User: How can a small protein grip a site made of an exposed strand edge and a patch of greasy side chains ringed by charges? The target is a GHKL domain-containing protein from Aminicella lysinilytica.

Target sequence: MKRGEYQKCREYLESLCVDTEAVNSLIPISDMAIAALINNYREMCLKKRIPLELDIEDNMSGIVCTVYEANKIIGNLLQNAYDEASLQPGGSTAYGIRLNIFKRSGMTTIRISNKVTDVSKIVEICEFGHSGKSGHDGIGLNNIMQIVDRHGGVFYWEIKEKNIINFIVKIPNRVE

Starting 71-residue minibinder: MSKNEKFFKKLKSIVRKAKKGEKVEKYSKKDAKRMIKNIEAILDPDGDPLSFSGLTEEDLEIAKKILKSQL

In silico complex, binder last:
């Protein structure tokens, strides 16, 4: 291997490392794995021309759940929103996906917002109290509910005008 | 059924019975306090949603008032 080729390879690898750190530092979350997860969905949304708005006011450092549990919550919420938004017309004027993370009253809130085609169908699925039918649609809500139960949080949805739904997870922060 | 699902089922039962003038189940003081805390967390939204998992803001206030009366 020529000396010049070795040096060029090293410089390329160093460039990739700097770019990765710069990208992750744009997500104001204290844990790098959670930040990388969110950034992965940003890249997925860009490829599909889905607008992804991020409004992250809390770095999640005080949340009582583990990093793995937080990743499952955020990952399941983002995947569900991504799947639904992929069914919608794309482009810069599309509603897309909106992720909000903030702390209020000793709880960290994670809210995902997306447009749905049939609000009544989504409400029916989310309630699954439609006579106890076993027809899970793959929304992944059970994973979120188990984590919420473990930590004394709440998980629910809100219906907004114009066929917009919010999925909300609230998890307590540590007292100290 | 998850505790979160049981919580919303209990709220819907309280609201339905209150609207029909039926007797609402008495919960332990510990359970009533926990349910009130969860209702208050939900009633702190950003904006004016039409519903909260199938309940209105008025429904949640009714349930909270009844649970507080059991303390």
């Amino acid at each position: 291997m020529k000396r010049g080729e070795y040096q060029k390879c090293r410089e390329y690898l160093e460039s990739l490392c700097v770019d990765t750190e710069a990208v992750n530092s744009l997500i104001p979350i204290s844990d790098m794995a959670i930040a990388a997860l969110i950034n992965n969905y940003r890249e997925m949304c860009l490829k599909k021309r889905i607008p992804l708005e991020l409004d992250i006011e809390d770095n999640m450092s005080g949340i009582v759940c583990t990093v793995y549990e937080a990743n499952k919550i955020i990952g399941n919420l983002l995947q569900n929103a991504y799947d639904e938004a992929s069914l919608q017309p794309g482009g810069s004027t599309a509603y897309g996906i909106r992720l909000n993370i903030f702390k209020r009253s000793g709880m960290t809130t994670i809210r995902i917002s997306n447009k749905v085609t049939d609000v009544s169908k989504i409400v029916e699925i989310c309630e699954f109290g439609h006579s106890g039918k076993s027809g899970h649609d793959g929304i992944g809500l059970n994973n979120i509910m188990q984590i919420v139960d473990r930590h004394g949080g709440v998980f629910y949805w809100e219906i907004k005008e114009k066929n917009i739904i919010n999925f909300i997870v609230k998890i307590p922060n540590r007292v100290e | 059924m998850s505790k979160n699902e049981k919580f919303f089922k209990k709220l819907k039962s309280i609201v339905r019975k209150a609207k029909k003038g039926e007797k609402v189940e008495k919960y332990s003081k510990k359970d009533a306090k926990r349910m009130i805390k969860n209702i208050e967390a939900i009633l702190d939204p950003d904006g004016d949603p039409l519903s909260f998992s199938g309940l209105t803001e008025e429904d949640l206030e009714i349930a909270k008032k009844i649970l507080k009366s059991q303390l």

Reply: It has to satisfy backbone hydrogen bonds while covering nonpolar surface. Here the binder's short strand pairs with target W157 and I159, while two helices lie against target M145, V154 and Y156. All structures and binding outcomes discussed are computed, not measured.

User: The first mutant has the binder replacements S53G and E61K. S53 hydrogen-bonds to target W157, and E61 has no steady contact. Is it predicted to outperform its parent, the best design so far?

Reply: No, it is predicted to underperform, and no reliable pose emerges. Glycine may loosen the end of the strand, though E61K could contribute.

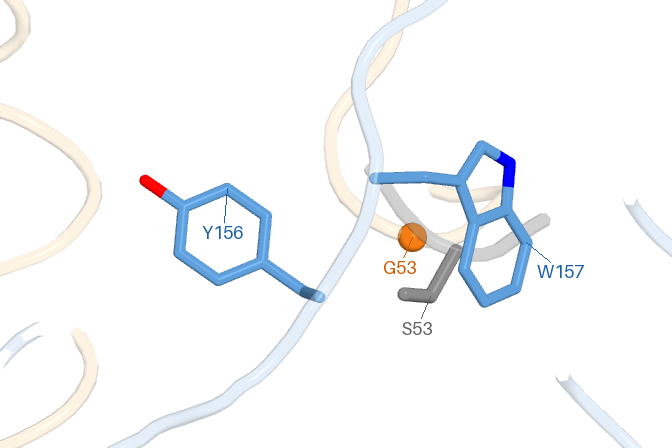
S53G near target Y156 and W157, with the old side chain gray, the new one orange and target residues blue. The close-ups each come from a single predicted structure, whose polar contacts are dashed; the text goes by what most predictions agree on, which may be fewer bonds.

User: Next are E5L and S53D. E5 rests on target M145, and S53 on target W157. What is the predicted effect?

Reply: Negative. The binder's placement becomes uncertain. Aspartate's side chain cannot donate a hydrogen bond as serine's does, which is one possible cause.

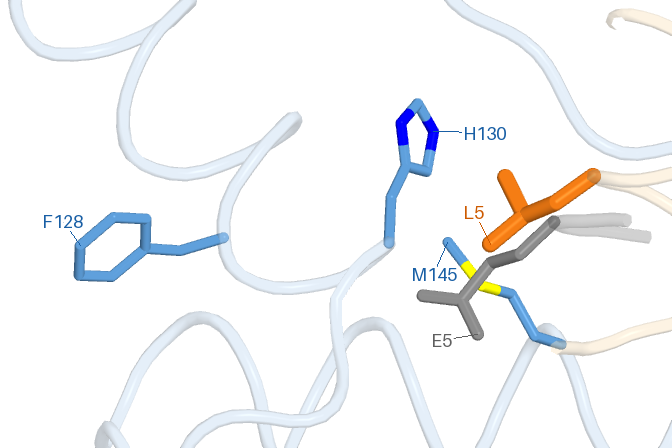
E5L near target F128, H130 and M145.

User: N4 hydrogen-bonds to target D149 and the F155 backbone, and F8 lies against target Y156. N4D with F8Y: keep or toss?

Reply: Toss; predicted binding worsens sharply, with no dependable pose. Aspartate would remove a donor and put negative charge near target D149, while tyrosine adds a hydroxyl to a nonpolar contact.

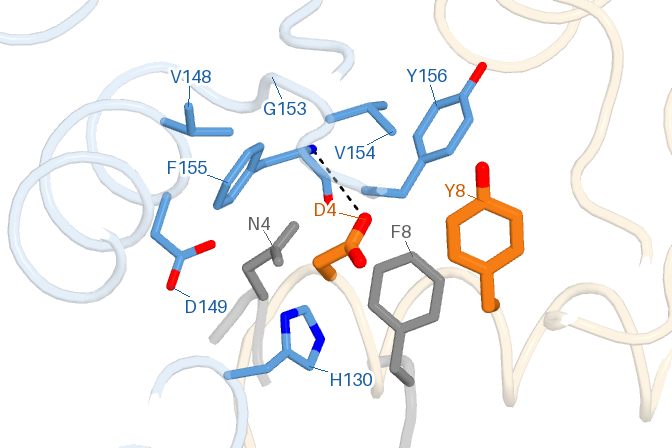
N4D and F8Y near target D149, V154, F155 and Y156.

User: A41 grazes target M107, Y156 and K170, and I42 sits on Y156. Up, down or flat after A41S and I42L?

Reply: Far down, in the prediction, and the pose is unresolved. This patch may be sensitive to added polarity or altered branching.

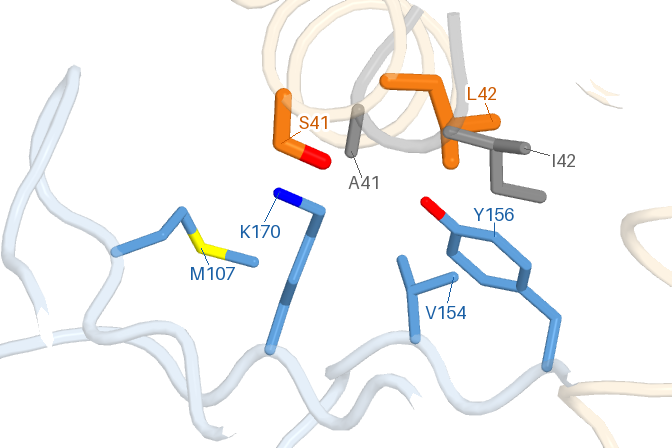
A41S and I42L near target M107, V154, Y156 and K170.

User: E5 touches target M145, G47 brushes target K160, and P49 rests on target E158. Does the E5Q, G47A, P49F mutant beat the parent?

Reply: No, it is predicted to fall far short. With no trustworthy pose, crowding of the loop by phenylalanine is only a guess.

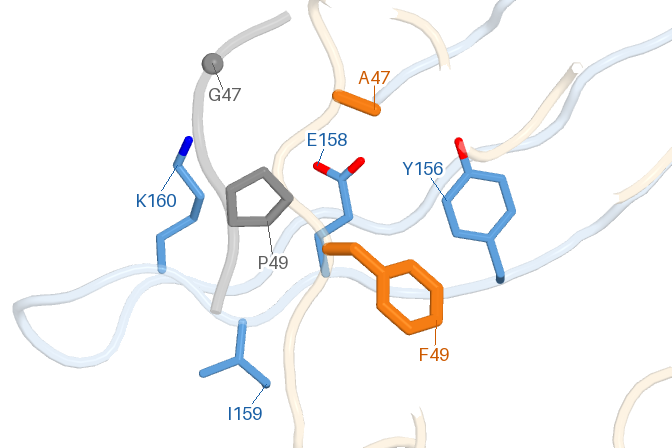
P49F and G47A laid onto the parent's pose, near target E158, I159 and K160.

User: K37 has no steady contact, and P49 rests on target E158. What is the effect of K37R with P49G?

Reply: Strongly positive in the prediction, so this becomes the parent. R37 hydrogen-bonds to the backbone of target G152. The backbones of G49 and D48 bond to target E158, and D48 pairs with target K160, although K12 loses its salt bridge to target E127. Removing proline frees a backbone NH and probably lets the loop settle, but arginine may share the credit.

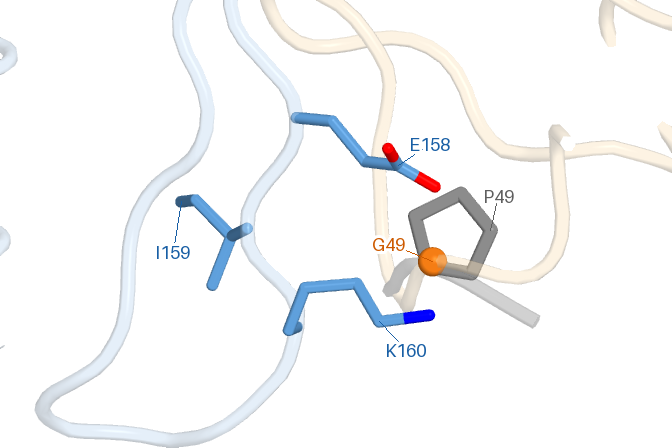
P49G near target E158, I159 and K160.

User: R37 bonds to target G152, I42 touches target Y156, and D48 engages target E158 and K160. Keep or toss R37W, I42M and D48S?

Reply: Toss; modelled binding is much worse. W37 reaches target M107 and P172, M42 adds target V154, and S48 bonds to E158. However, L50 and S51 lose their backbone bonds to target I159, suggesting that extra packing cannot replace strand pairing.

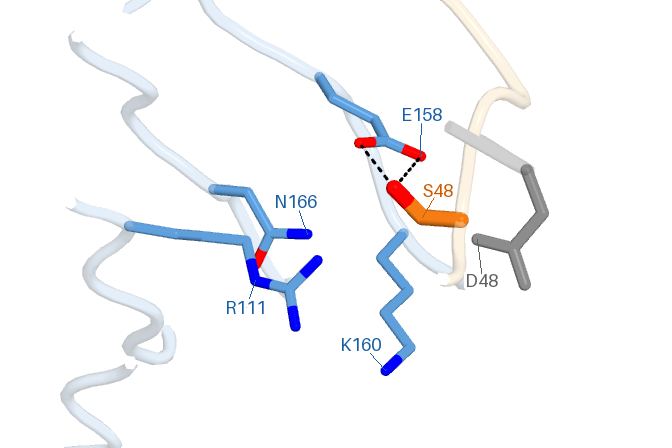
D48S near target R111, E158, K160 and N166.

User: M1 has no steady contact, F7 leans on target V154, and K12 hardly reaches target E127. Which way does binding go after M1Q, F7M and K12R?

Reply: Steeply down, as computed. R12 forms a salt bridge with E127, but M7 only skims V154, and D48 and G49 lose their backbone bonds to target E158. An exposed salt bridge apparently does not repay those losses.

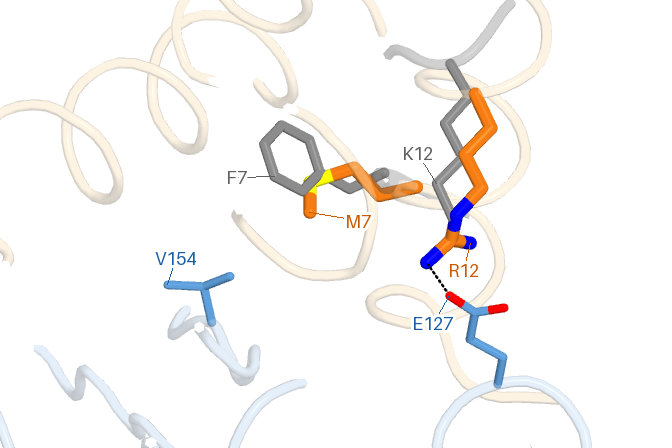
K12R and F7M near target E127 and V154.

User: S51 pairs with target I159, F52 covers target Y156 and E158, and S53 bonds to target W157. Do S51Q, F52Y and S53N together outperform the parent?

Reply: Yes, the prediction favors them, and all three carry forward. Q51 and Y52 preserve the old contacts, while N53 adds a hydrogen bond to W157 and packs against Y156. K12 also regains its salt bridge to target E127. Asparagine's amide plausibly secures the strand's end, though its share is not isolated.

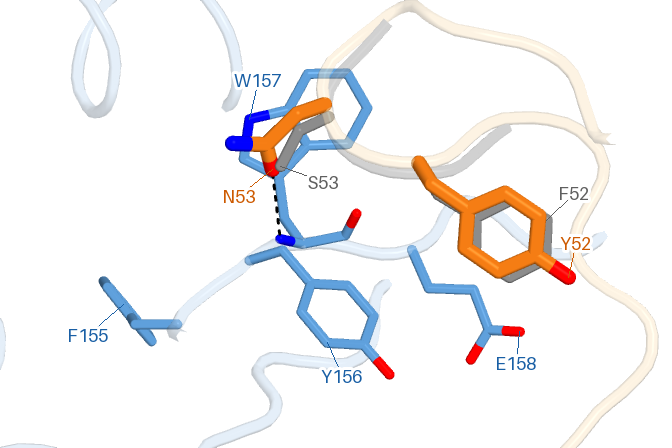
S53N and F52Y near target F155, Y156, W157 and E158.

User: G47 grazes target E158, L50 pairs with target I159 and touches E161, and N53 holds target Y156 and W157. What is the effect of G47A, L50K and N53G?

Reply: Strongly negative, by prediction. A47 still only grazes E158. K50 and G53 retain their backbone pairing but give up their other contacts, so the strand probably needs side-chain support too.

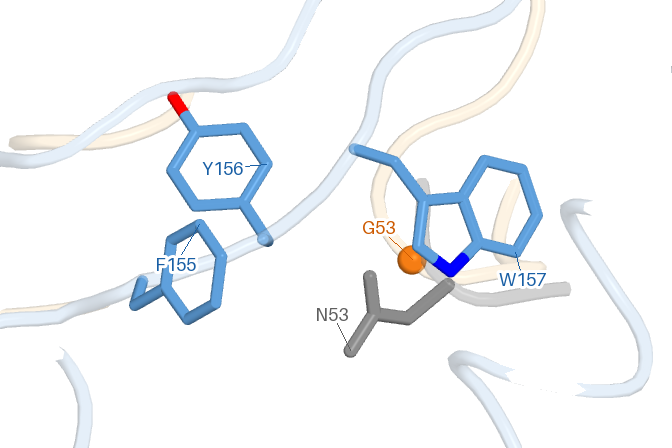
N53G near target F155, Y156 and W157.

User: R34 has no steady contact, and N53 bonds to target W157. R34T with N53K: keep or toss?

Reply: Toss; expected binding drops heavily. T34 makes no lasting contact, and K53 lies against target E127, abandoning Y156 and W157. Lysine seems a poor substitute for a short amide here.

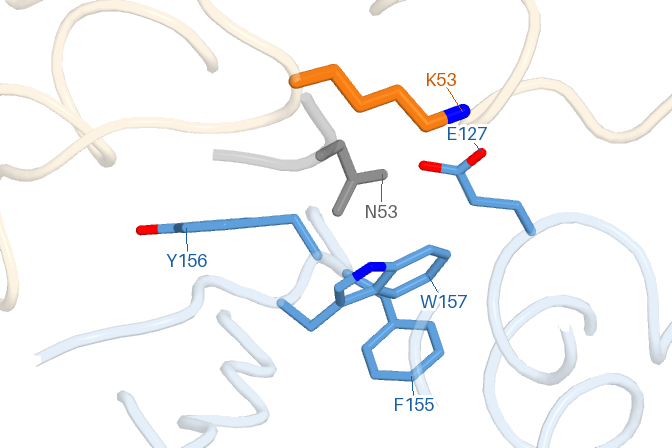
N53K near target E127, F155, Y156 and W157.

User: F8 covers target V154 and Y156, while R37 has no steady contact in this parent. Up, down or flat after F8Y and R37V?

Reply: Well down in the model. Y8 trades that packing for a hydrogen bond to the backbone of target F155, and V37 finds no partner. Both mutants containing F8Y fare badly, hinting that the plain ring fits better, although neither tests it alone.

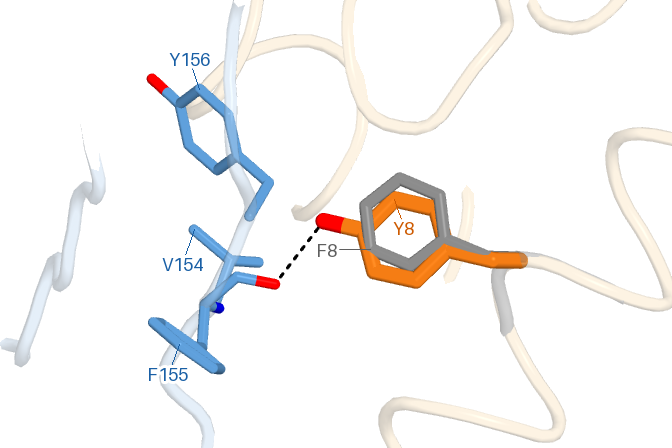
F8Y near target V154, F155 and Y156.

User: S2 touches target M145, and R34 has no steady partner. Does S2R with R34K outperform the parent?

Reply: No, predicted performance is on par, so the parent stays. R2 adds contact with target Q146, and K34 remains free. These peripheral positions seem to tolerate such changes.

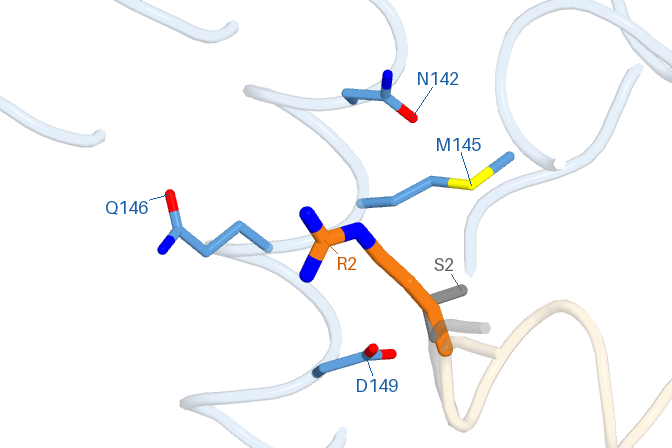
S2R near target N142, M145, Q146 and D149.

User: A41's backbone bonds to target K170, Q51 pairs with target I159, and Y52 covers target Y156 and E158. What is the effect of A41Y, Q51W and Y52N?

Reply: Very negative, as modelled. Y41 gains target M107 and V154, but F8 and I42 lose V154. W51 touches I159 without the backbone bond, and N52 loses E158. The new bulk may displace existing contacts, while the strand loses a useful ring.

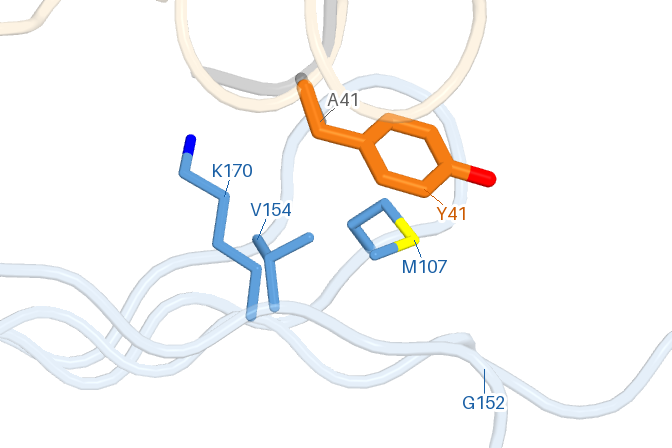
A41Y near target M107, G152, V154 and K170.

User: G47 grazes target E158, and D48 now only skims target E158 and K160. Keep or toss G47A with D48N?

Reply: Keep; predicted binding improves, giving a new parent. Both residues still make only glancing contact. Elsewhere, D44 pairs with target K170 and L50 packs on K160, while A41 and D46 each lose a hydrogen bond. The contacts do not clearly explain the gain, though removing a negative charge near E158 may help.

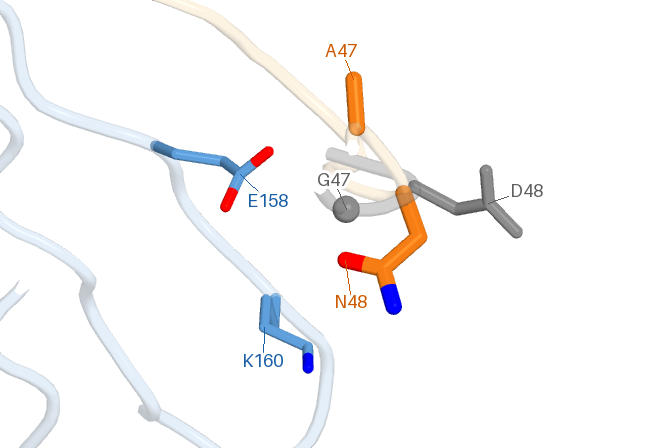
D48N and G47A near target E158 and K160.

User: S2 touches target M145, and N53 holds target Y156 and W157. Which way after S2N and N53S?

Reply: Down, according to the prediction. N2 adds target D149, but S53 loses the Y156 packing and one hydrogen bond to W157. That again suggests asparagine suits position 53, with S2N as a complication.

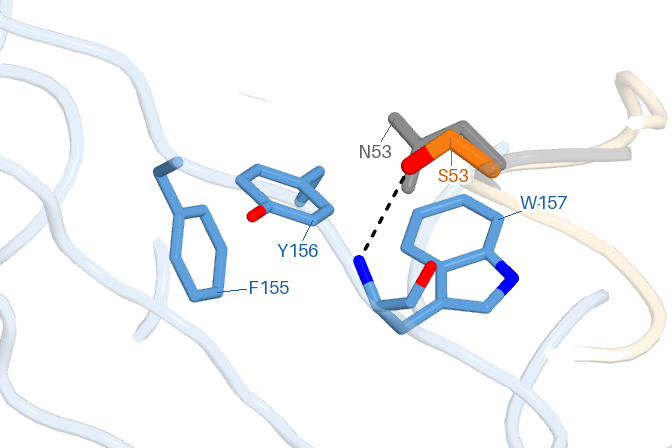
N53S near target F155, Y156 and W157.

User: Which design is best overall?

Reply: The one carrying K37R, G47A, D48N, P49G, S51Q, F52Y and S53N. It is predicted to bind far better than the start, with a confidently modelled interface.

Final sequence: MSKNEKFFKKLKSIVRKAKKGEKVEKYSKKDAKRMIRNIEAILDPDANGLQYNGLTEEDLEIAKKILKSQL

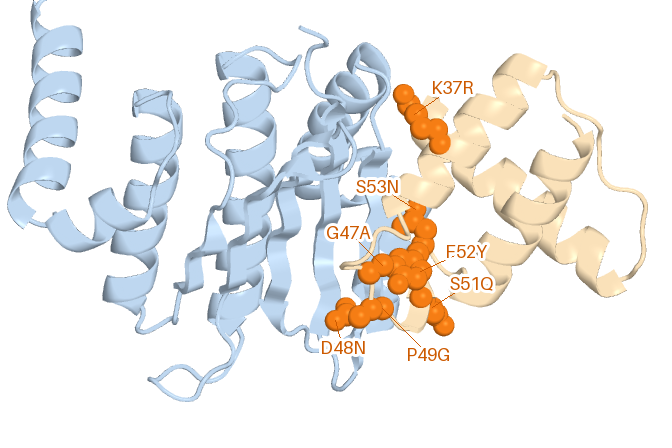
The final complex, with the target pale blue, the binder pale orange and side chains that differ from the start as orange spheres.

User: What does this target want from a binder?

Reply: The predictions favor a strand whose backbone pairs with target I159 through binder positions 50 and 51, with an aromatic ring at 52 over target Y156 and asparagine at 53 bonding to target W157. Before the strand, they favor glycine at 49 against target E158, preceded by alanine and neutral asparagine.

On the helices, the best design retains N4 for hydrogen bonds to target D149 and F155, nonpolar F8 and I42 over the V154 and Y156 patch, and a small residue at 41. Around the rim, binder R37 reaches target G152, and binder K12, D44 and D46 pair with target E127, K170 and R104.

The predictions disfavor mutants with glycine or a charge at 53, aspartate at 4, tyrosine at 8, or new bulk that disturbs strand pairing. Because replacements come in groups, each single-position preference remains an inference.